The target is the flagellar assembly factor FliW from Acidobacteriota.

Target sequence: MIKVPSITFGDIEIDDHKVYQFDKGIPGLRGIHKYAIVEAEDTEPVKWLQALEPPYITLMMLDPAIVDSDYSVNLTDEHLKILGNPTMQEVFLMVLIVVPEDAHNMTANLLAPLVFNLAARKALQVVVEGSPEMLRVKVIKD

Starting binder: MSSKSLEEIGELILEMLRNYVKNGGDPRIAARQFYGGDAEDDEEYEKRVEEYAKELESIKEAFR

Every structure and binding outcome here was predicted by computer, and none was measured.

## Trial 1: Y45F

The first swap was Y to F at position 45, in the binder's third helix, where the tyrosine rested against the target's G28. The modelled interface improved, and this became the running best. F45 packed on target P27 and L29 as well as G28. Dropping the hydroxyl probably let the ring settle against this largely nonpolar loop.

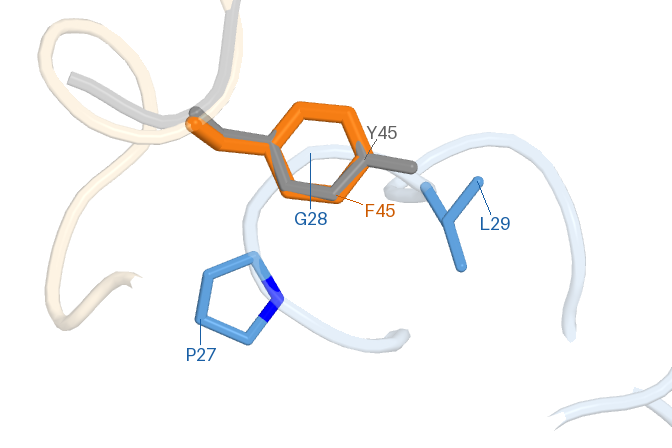
Y45F beside target P27, G28 and L29, with the old side chain gray, the new one orange and target residues blue. Dashes in these pictures mark polar contacts in a single prediction; the discussion ignores those that don't recur across predictions.

## Trial 2: G10A, Q33M, G37V

This trial combined G to A at position 10, Q to M at 33 and G to V at 37. G10 grazed the target. Q33, in the second helix, hydrogen-bonded to target T8 and the T58 backbone, while the loop residue G37 made a backbone hydrogen bond to target N109.

The set was predicted to be very harmful, leaving no reliable pose. Methionine cannot reproduce glutamine's hydrogen bonds, and valine may have strained the loop, but either explanation is tentative.

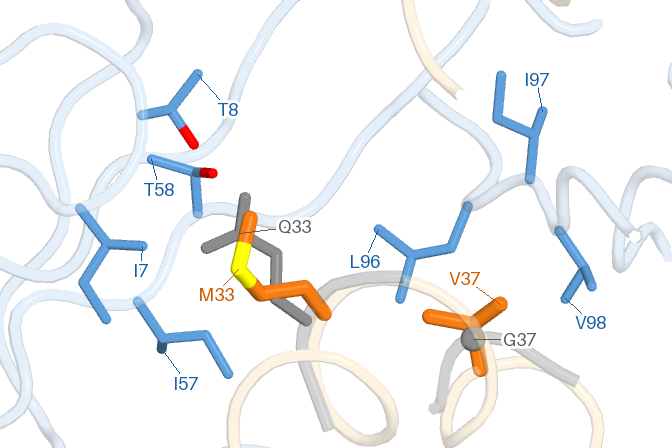
Q33M and G37V near target T8, I57, T58 and V98.

## Trial 3: I9L, L12K, F34K

Next came I to L at position 9, L to K at 12 and F to K at 34. In the first helix, I9 packed on target T43 and L12 brushed target D42; F34 lay against target M60.

Together they were predicted to be harmless, and the running best stayed. L9 added target V46 and W48, K12 found no steady partner, and K34 traded M60 for P100. Gains and losses may have cancelled.

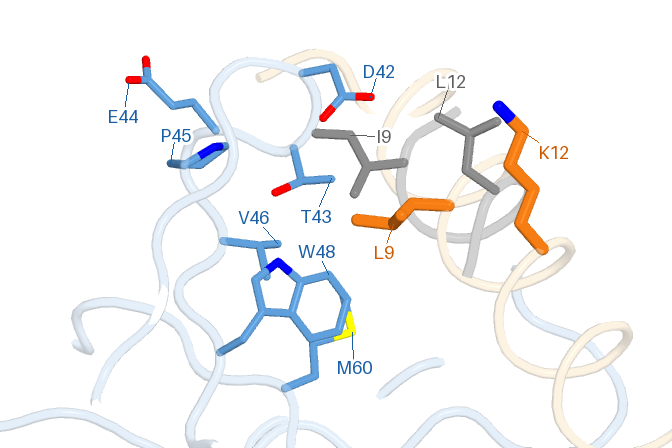
I9L and L12K near target D42, T43, V46 and W48.

## Trial 4: K4H, L6F, E11D

The swaps were K to H at position 4, L to F at 6 and E to D at 11. L6 sat on target P45 and I140, while K4 and E11 only skimmed the surface.

The modelled interface deteriorated, and the swaps were dropped. Yet H4 packed on target D42, and F6 reached further, to target L62, I66 and V139. Binder E7 did lose its packing on target A103, but the contacts offer no clear explanation.

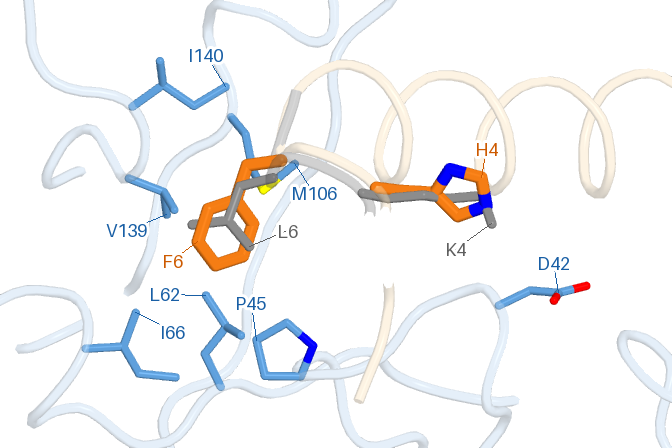
L6F and K4H near target D42, P45, I66 and I140.

## Trial 5: D41W

A lone swap, D to W at position 41, changed a loop residue that hardly met the target's P27. The prediction was that it would be severely harmful, and no credible pose emerged. Tryptophan may have been too bulky here, or the aspartate may have helped start the third helix.

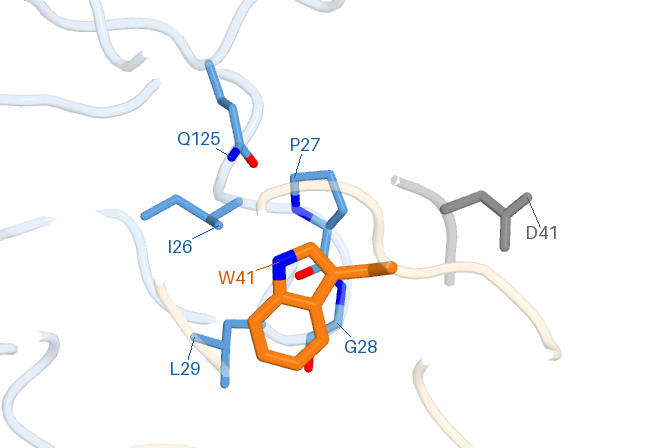
D41W laid onto the earlier design's pose, near target P27, G28 and L29.

## Trial 6: Q33I, D38A, A39S

Here the swaps were Q to I at position 33, D to A at 38 and A to S at 39. Q33 bonded to target T8 and T58. D38 packed on target V98 and held R136 through a salt bridge and a backbone hydrogen bond. A39 lay lightly against target N109 and L135.

The modelled interface deteriorated sharply, with no dependable pose. Removing the polar side chains at 33 and 38 was the likeliest cause.

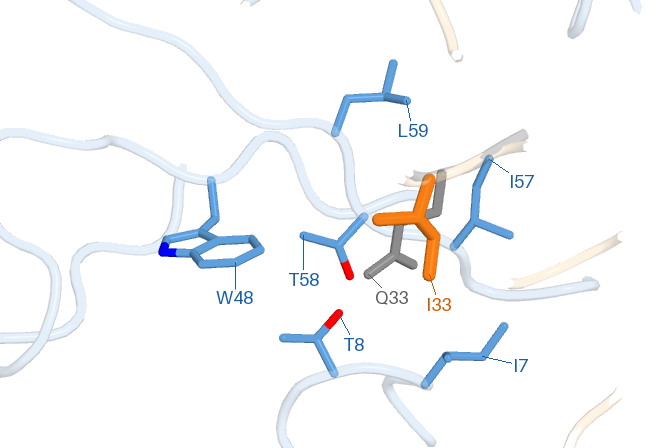
Q33I near target I7, T8, I57 and T58.

## Trial 7: A39S, E40Y, E55Y

A to S at position 39 returned, alongside E to Y at both 40 and 55. A39 and E40 sat at the fringe of target L135, and E55, in the third helix, had no steady contact.

This combination was predicted to be helpful and became the running best. S39 made a backbone hydrogen bond to target N109, Y40 packed on L135, and Y55 hydrogen-bonded to target E101. A ring plausibly suited the leucine, and a neutral donor the glutamate, better than acids had, though no swap could be credited alone.

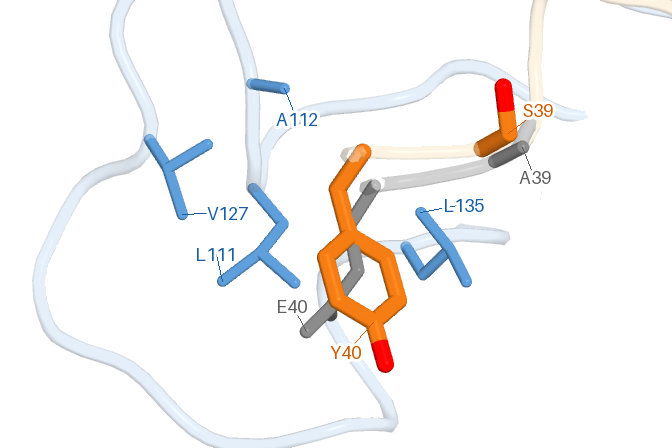
E40Y and A39S near target L111, V127 and L135.

## Trial 8: I13E, Y35F, R48V

This trial made I to E at position 13, Y to F at 35 and R to V at 48. I13 nestled against target W48, M60 and V99, Y35 packed on target V98, and R48 sat near the like-charged target R136.

The swaps were predicted to be highly harmful, and the binder had no convincing pose. The chief suspect was E13, since burying a charge among hydrophobic side chains is costly.

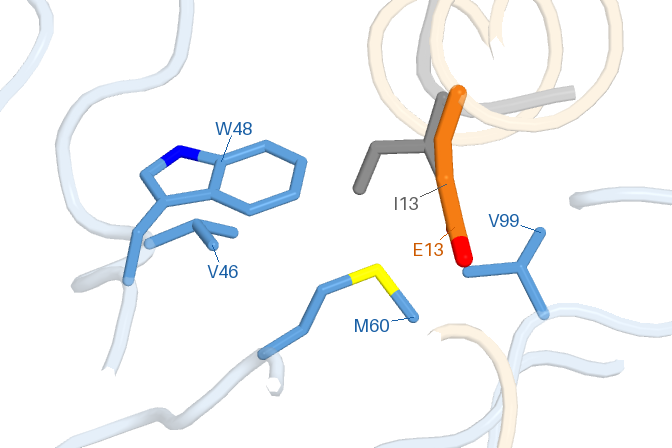
I13E laid onto the earlier design's pose, near target V46, W48, M60 and V99.

## Trial 9: L6D, D38F, D42T

The binder received L to D at position 6, D to F at 38 and D to T at 42. L6 covered target P45 and I140, and D38 paired with target R136. Binder D42 formed a salt bridge with target R30 and a hydrogen bond to the G28 backbone.

The modelled interface deteriorated badly, leaving no trustworthy pose. The arginines lost their acidic partners and a nonpolar patch was offered a charge, any of which could have mattered.

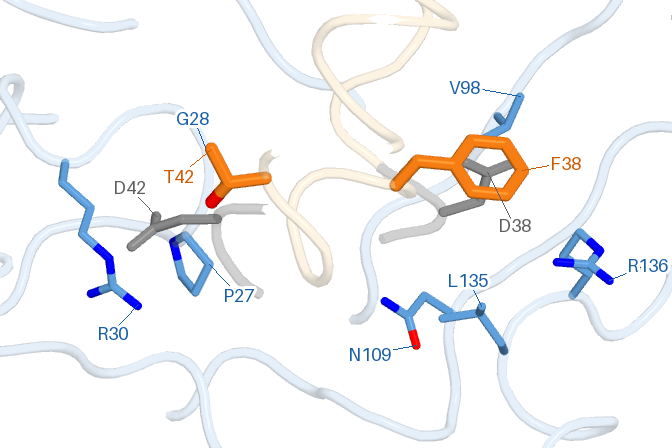
D38F and D42T near target G28, R30, V98 and R136.

## Trial 10: E7D, I13V, G37A

These swaps were E to D at position 7, I to V at 13 and G to A at 37. E7 packed on target A103, H104 and I140, near the like-charged D102. I13 touched target W48, M60 and V99, and G37 bonded to target N109.

Their predicted effect was strongly harmful. D7 hydrogen-bonded to H104 but lost A103 and I140, and V13 no longer reached M60. A37 kept its bond, though binder D38 lost its backbone bond to target R136. Shorter side chains and a stiffer loop may both have loosened the fit.

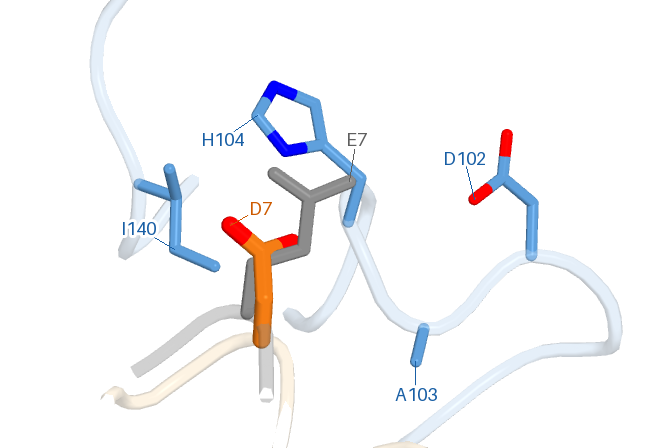
E7D near target D102, A103, H104 and I140.

## Trial 11: E7Y, Y20N, D41F

E to Y at position 7 came with Y to N at 20 and D to F at 41. E7 lay along target A103, H104 and I140, Y20 packed on target I7, and D41 grazed target P27.

Again the modelled interface deteriorated steeply. Y7 lost I140, N20 exchanged packing for a hydrogen bond to the I7 backbone, and F41 met target L111 and L135. Binder I13 slipped off target V99. As with tryptophan, a ring at 41 may have distorted the loop.

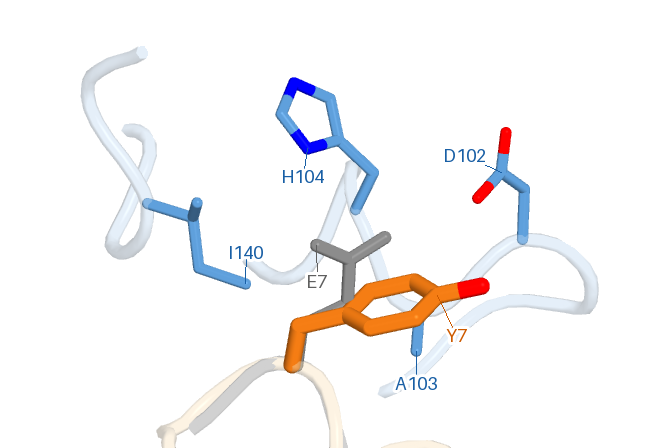
E7Y beside target D102, A103, H104 and I140.

## Trial 12: I9Y, E11D, R32P

This set was I to Y at position 9, E to D at 11 and R to P at 32. I9 packed on target T43, E11 on target A103, and R32 hydrogen-bonded to the target's G28 backbone.

It was predicted to be very harmful. Y9 spread along the target from D42 to P45, but D11 drew back from A103 and P32 lost the hydrogen bond. Proline probably also disrupted the second helix.

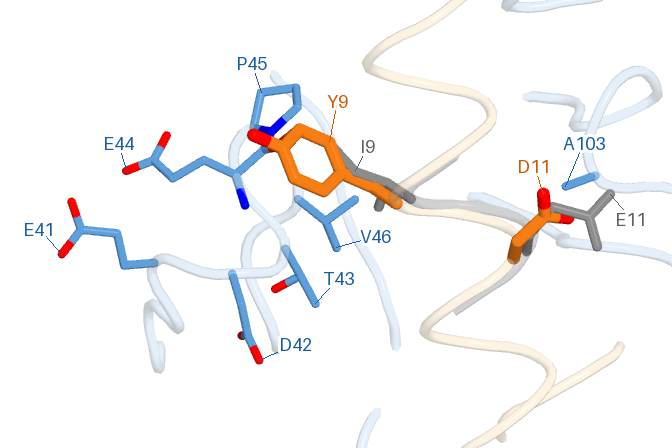
I9Y and E11D near target T43, E44, P45 and A103.

## Trial 13: S2H, I9Y, Y40V

I to Y at position 9 appeared again, with S to H at 2 and Y to V at 40. S2 brushed the target loop around D42, I9 rested on target T43, and Y40 on target L135.

A large deterioration of the modelled interface followed. H2 made no lasting contact, and V40 moved to target V127. Y9 bonded to the target backbone and reached V46 and W48, while binder L6, I13 and L14 each lost packing. The larger ring may have displaced the first helix.

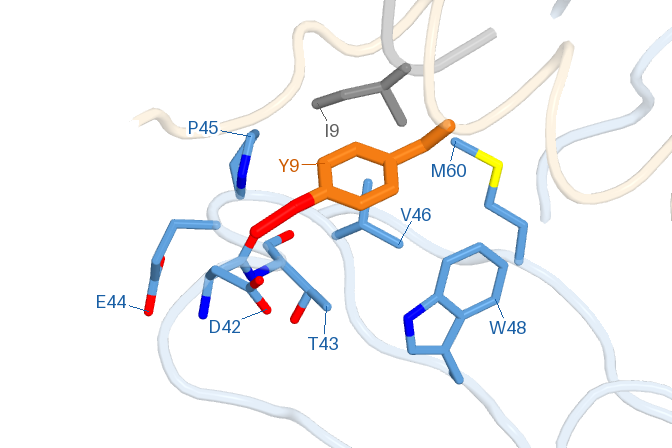
I9Y near target D42, T43, V46 and W48.

## Trial 14: I9V, Q33I, D38A

I to V at position 9 joined Q to I at 33 and D to A at 38. The old residues engaged target T43, T8 and T58, and R136, respectively.

The trio was predicted to be harmful, though this time a pose survived. V9 kept T43, but I33 retained only packing on target I57, and A38 scarcely reached R136. Lost polar bonds again seemed the likely cost.

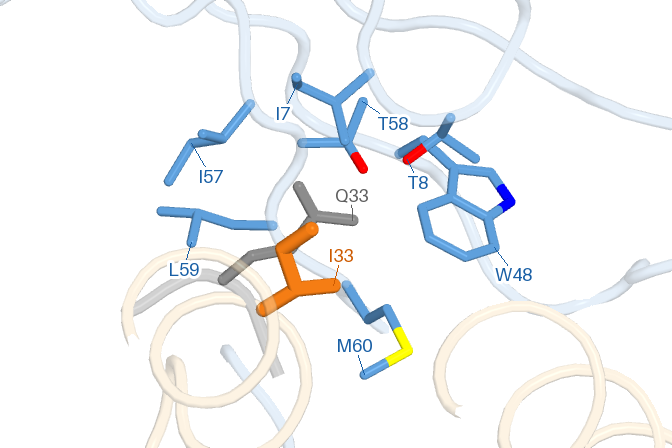
Q33I beside target T8, I57 and T58.

## Trial 15: L12I, R32M, F34Y

The swaps were L to I at position 12, R to M at 32 and F to Y at 34. L12 skimmed target D42, R32 bonded to the target's G28 backbone, and F34 packed on target M60.

The modelled interface improved, making this the running best. I12 packed on target T43, Y34 kept M60, and M32 lightly met target L29, P55, I57 and L59. Methionine may have suited those nonpolar neighbours while preserving the helix. The arginine's bond looked dispensable, so its loss alone was unlikely to explain the proline result.

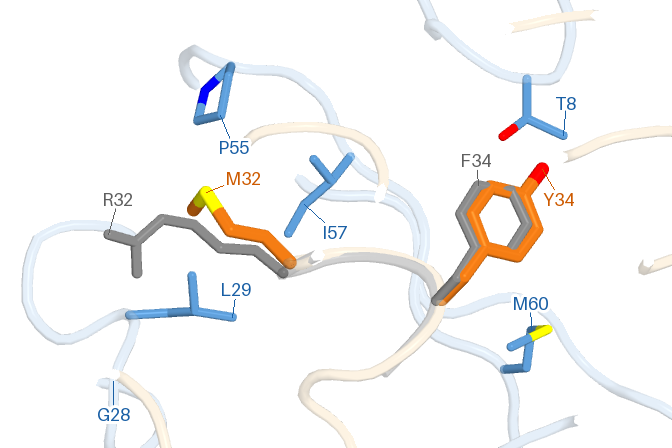
F34Y and R32M near target G28, L29, I57 and M60.

## Trial 16: E50K

E to K at position 50 reversed a charge in the third helix, where the glutamate had no steady target partner. The swap was predicted to be harmless but was not kept. Lysine found no partner either, which probably explained the indifference.

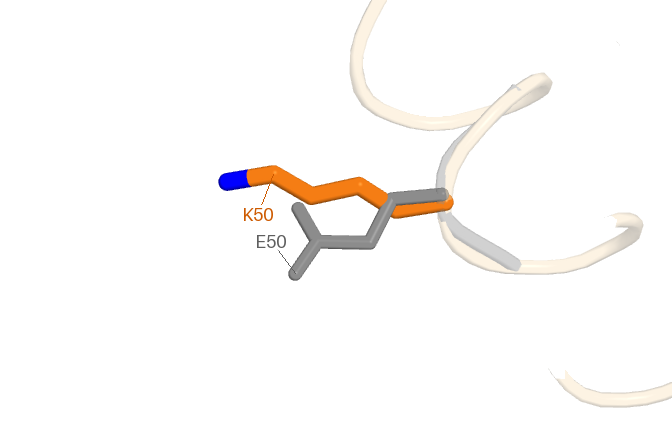
E50K, with no target residue close enough to draw.

## Trial 17: I9V

I to V at position 9 was tried alone, at the contact with target T43. The modelled interface held steady, and the running best stayed. V9 still packed on T43, suggesting that the harm in trial 14 came from the swaps at 33 and 38.

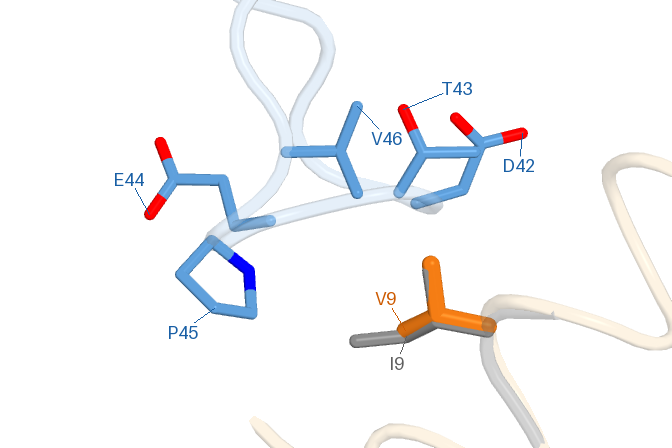
I9V near target T43, P45 and V46.

## What FliW wants from a binder

The best design came from trial 15, carrying Y45F, A39S, E40Y, E55Y, L12I, R32M and F34Y. Its predicted interface was confident and far better than the starting one.

Final binder: MSSKSLEEIGEIILEMLRNYVKNGGDPRIAAMQYYGGDSYDDEEFEKRVEEYAKYLESIKEAFR

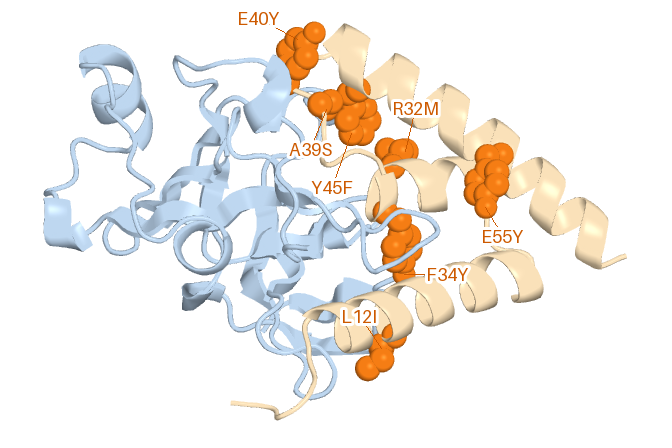
The final complex, with the target pale blue, the binder pale orange and changed side chains as orange spheres.

The predictions favored a hydrophobic face on the binder's first helix: L6 on target P45 and I140, I13 on W48, M60 and V99, and a modest aliphatic residue at 9. They also favored keeping the binder's polar anchors, with Q33 bonding to target T8 and T58, G37 to N109, and the acids D38 and D42 pairing with R136 and R30.

Binder F45 against the target's P27 to L29 loop was the only gain traced to a single swap. Binder S39, Y40 and Y55, and likewise I12, M32 and Y34, were favored as groups.

The models argued against tryptophan at binder position 41 and, less directly because other swaps came along, against acids at 6 or 13, tyrosine at 9, proline at 32, larger residues at 37 and removing the polar anchors. Extra contacts at one position were no guarantee of a better predicted interface.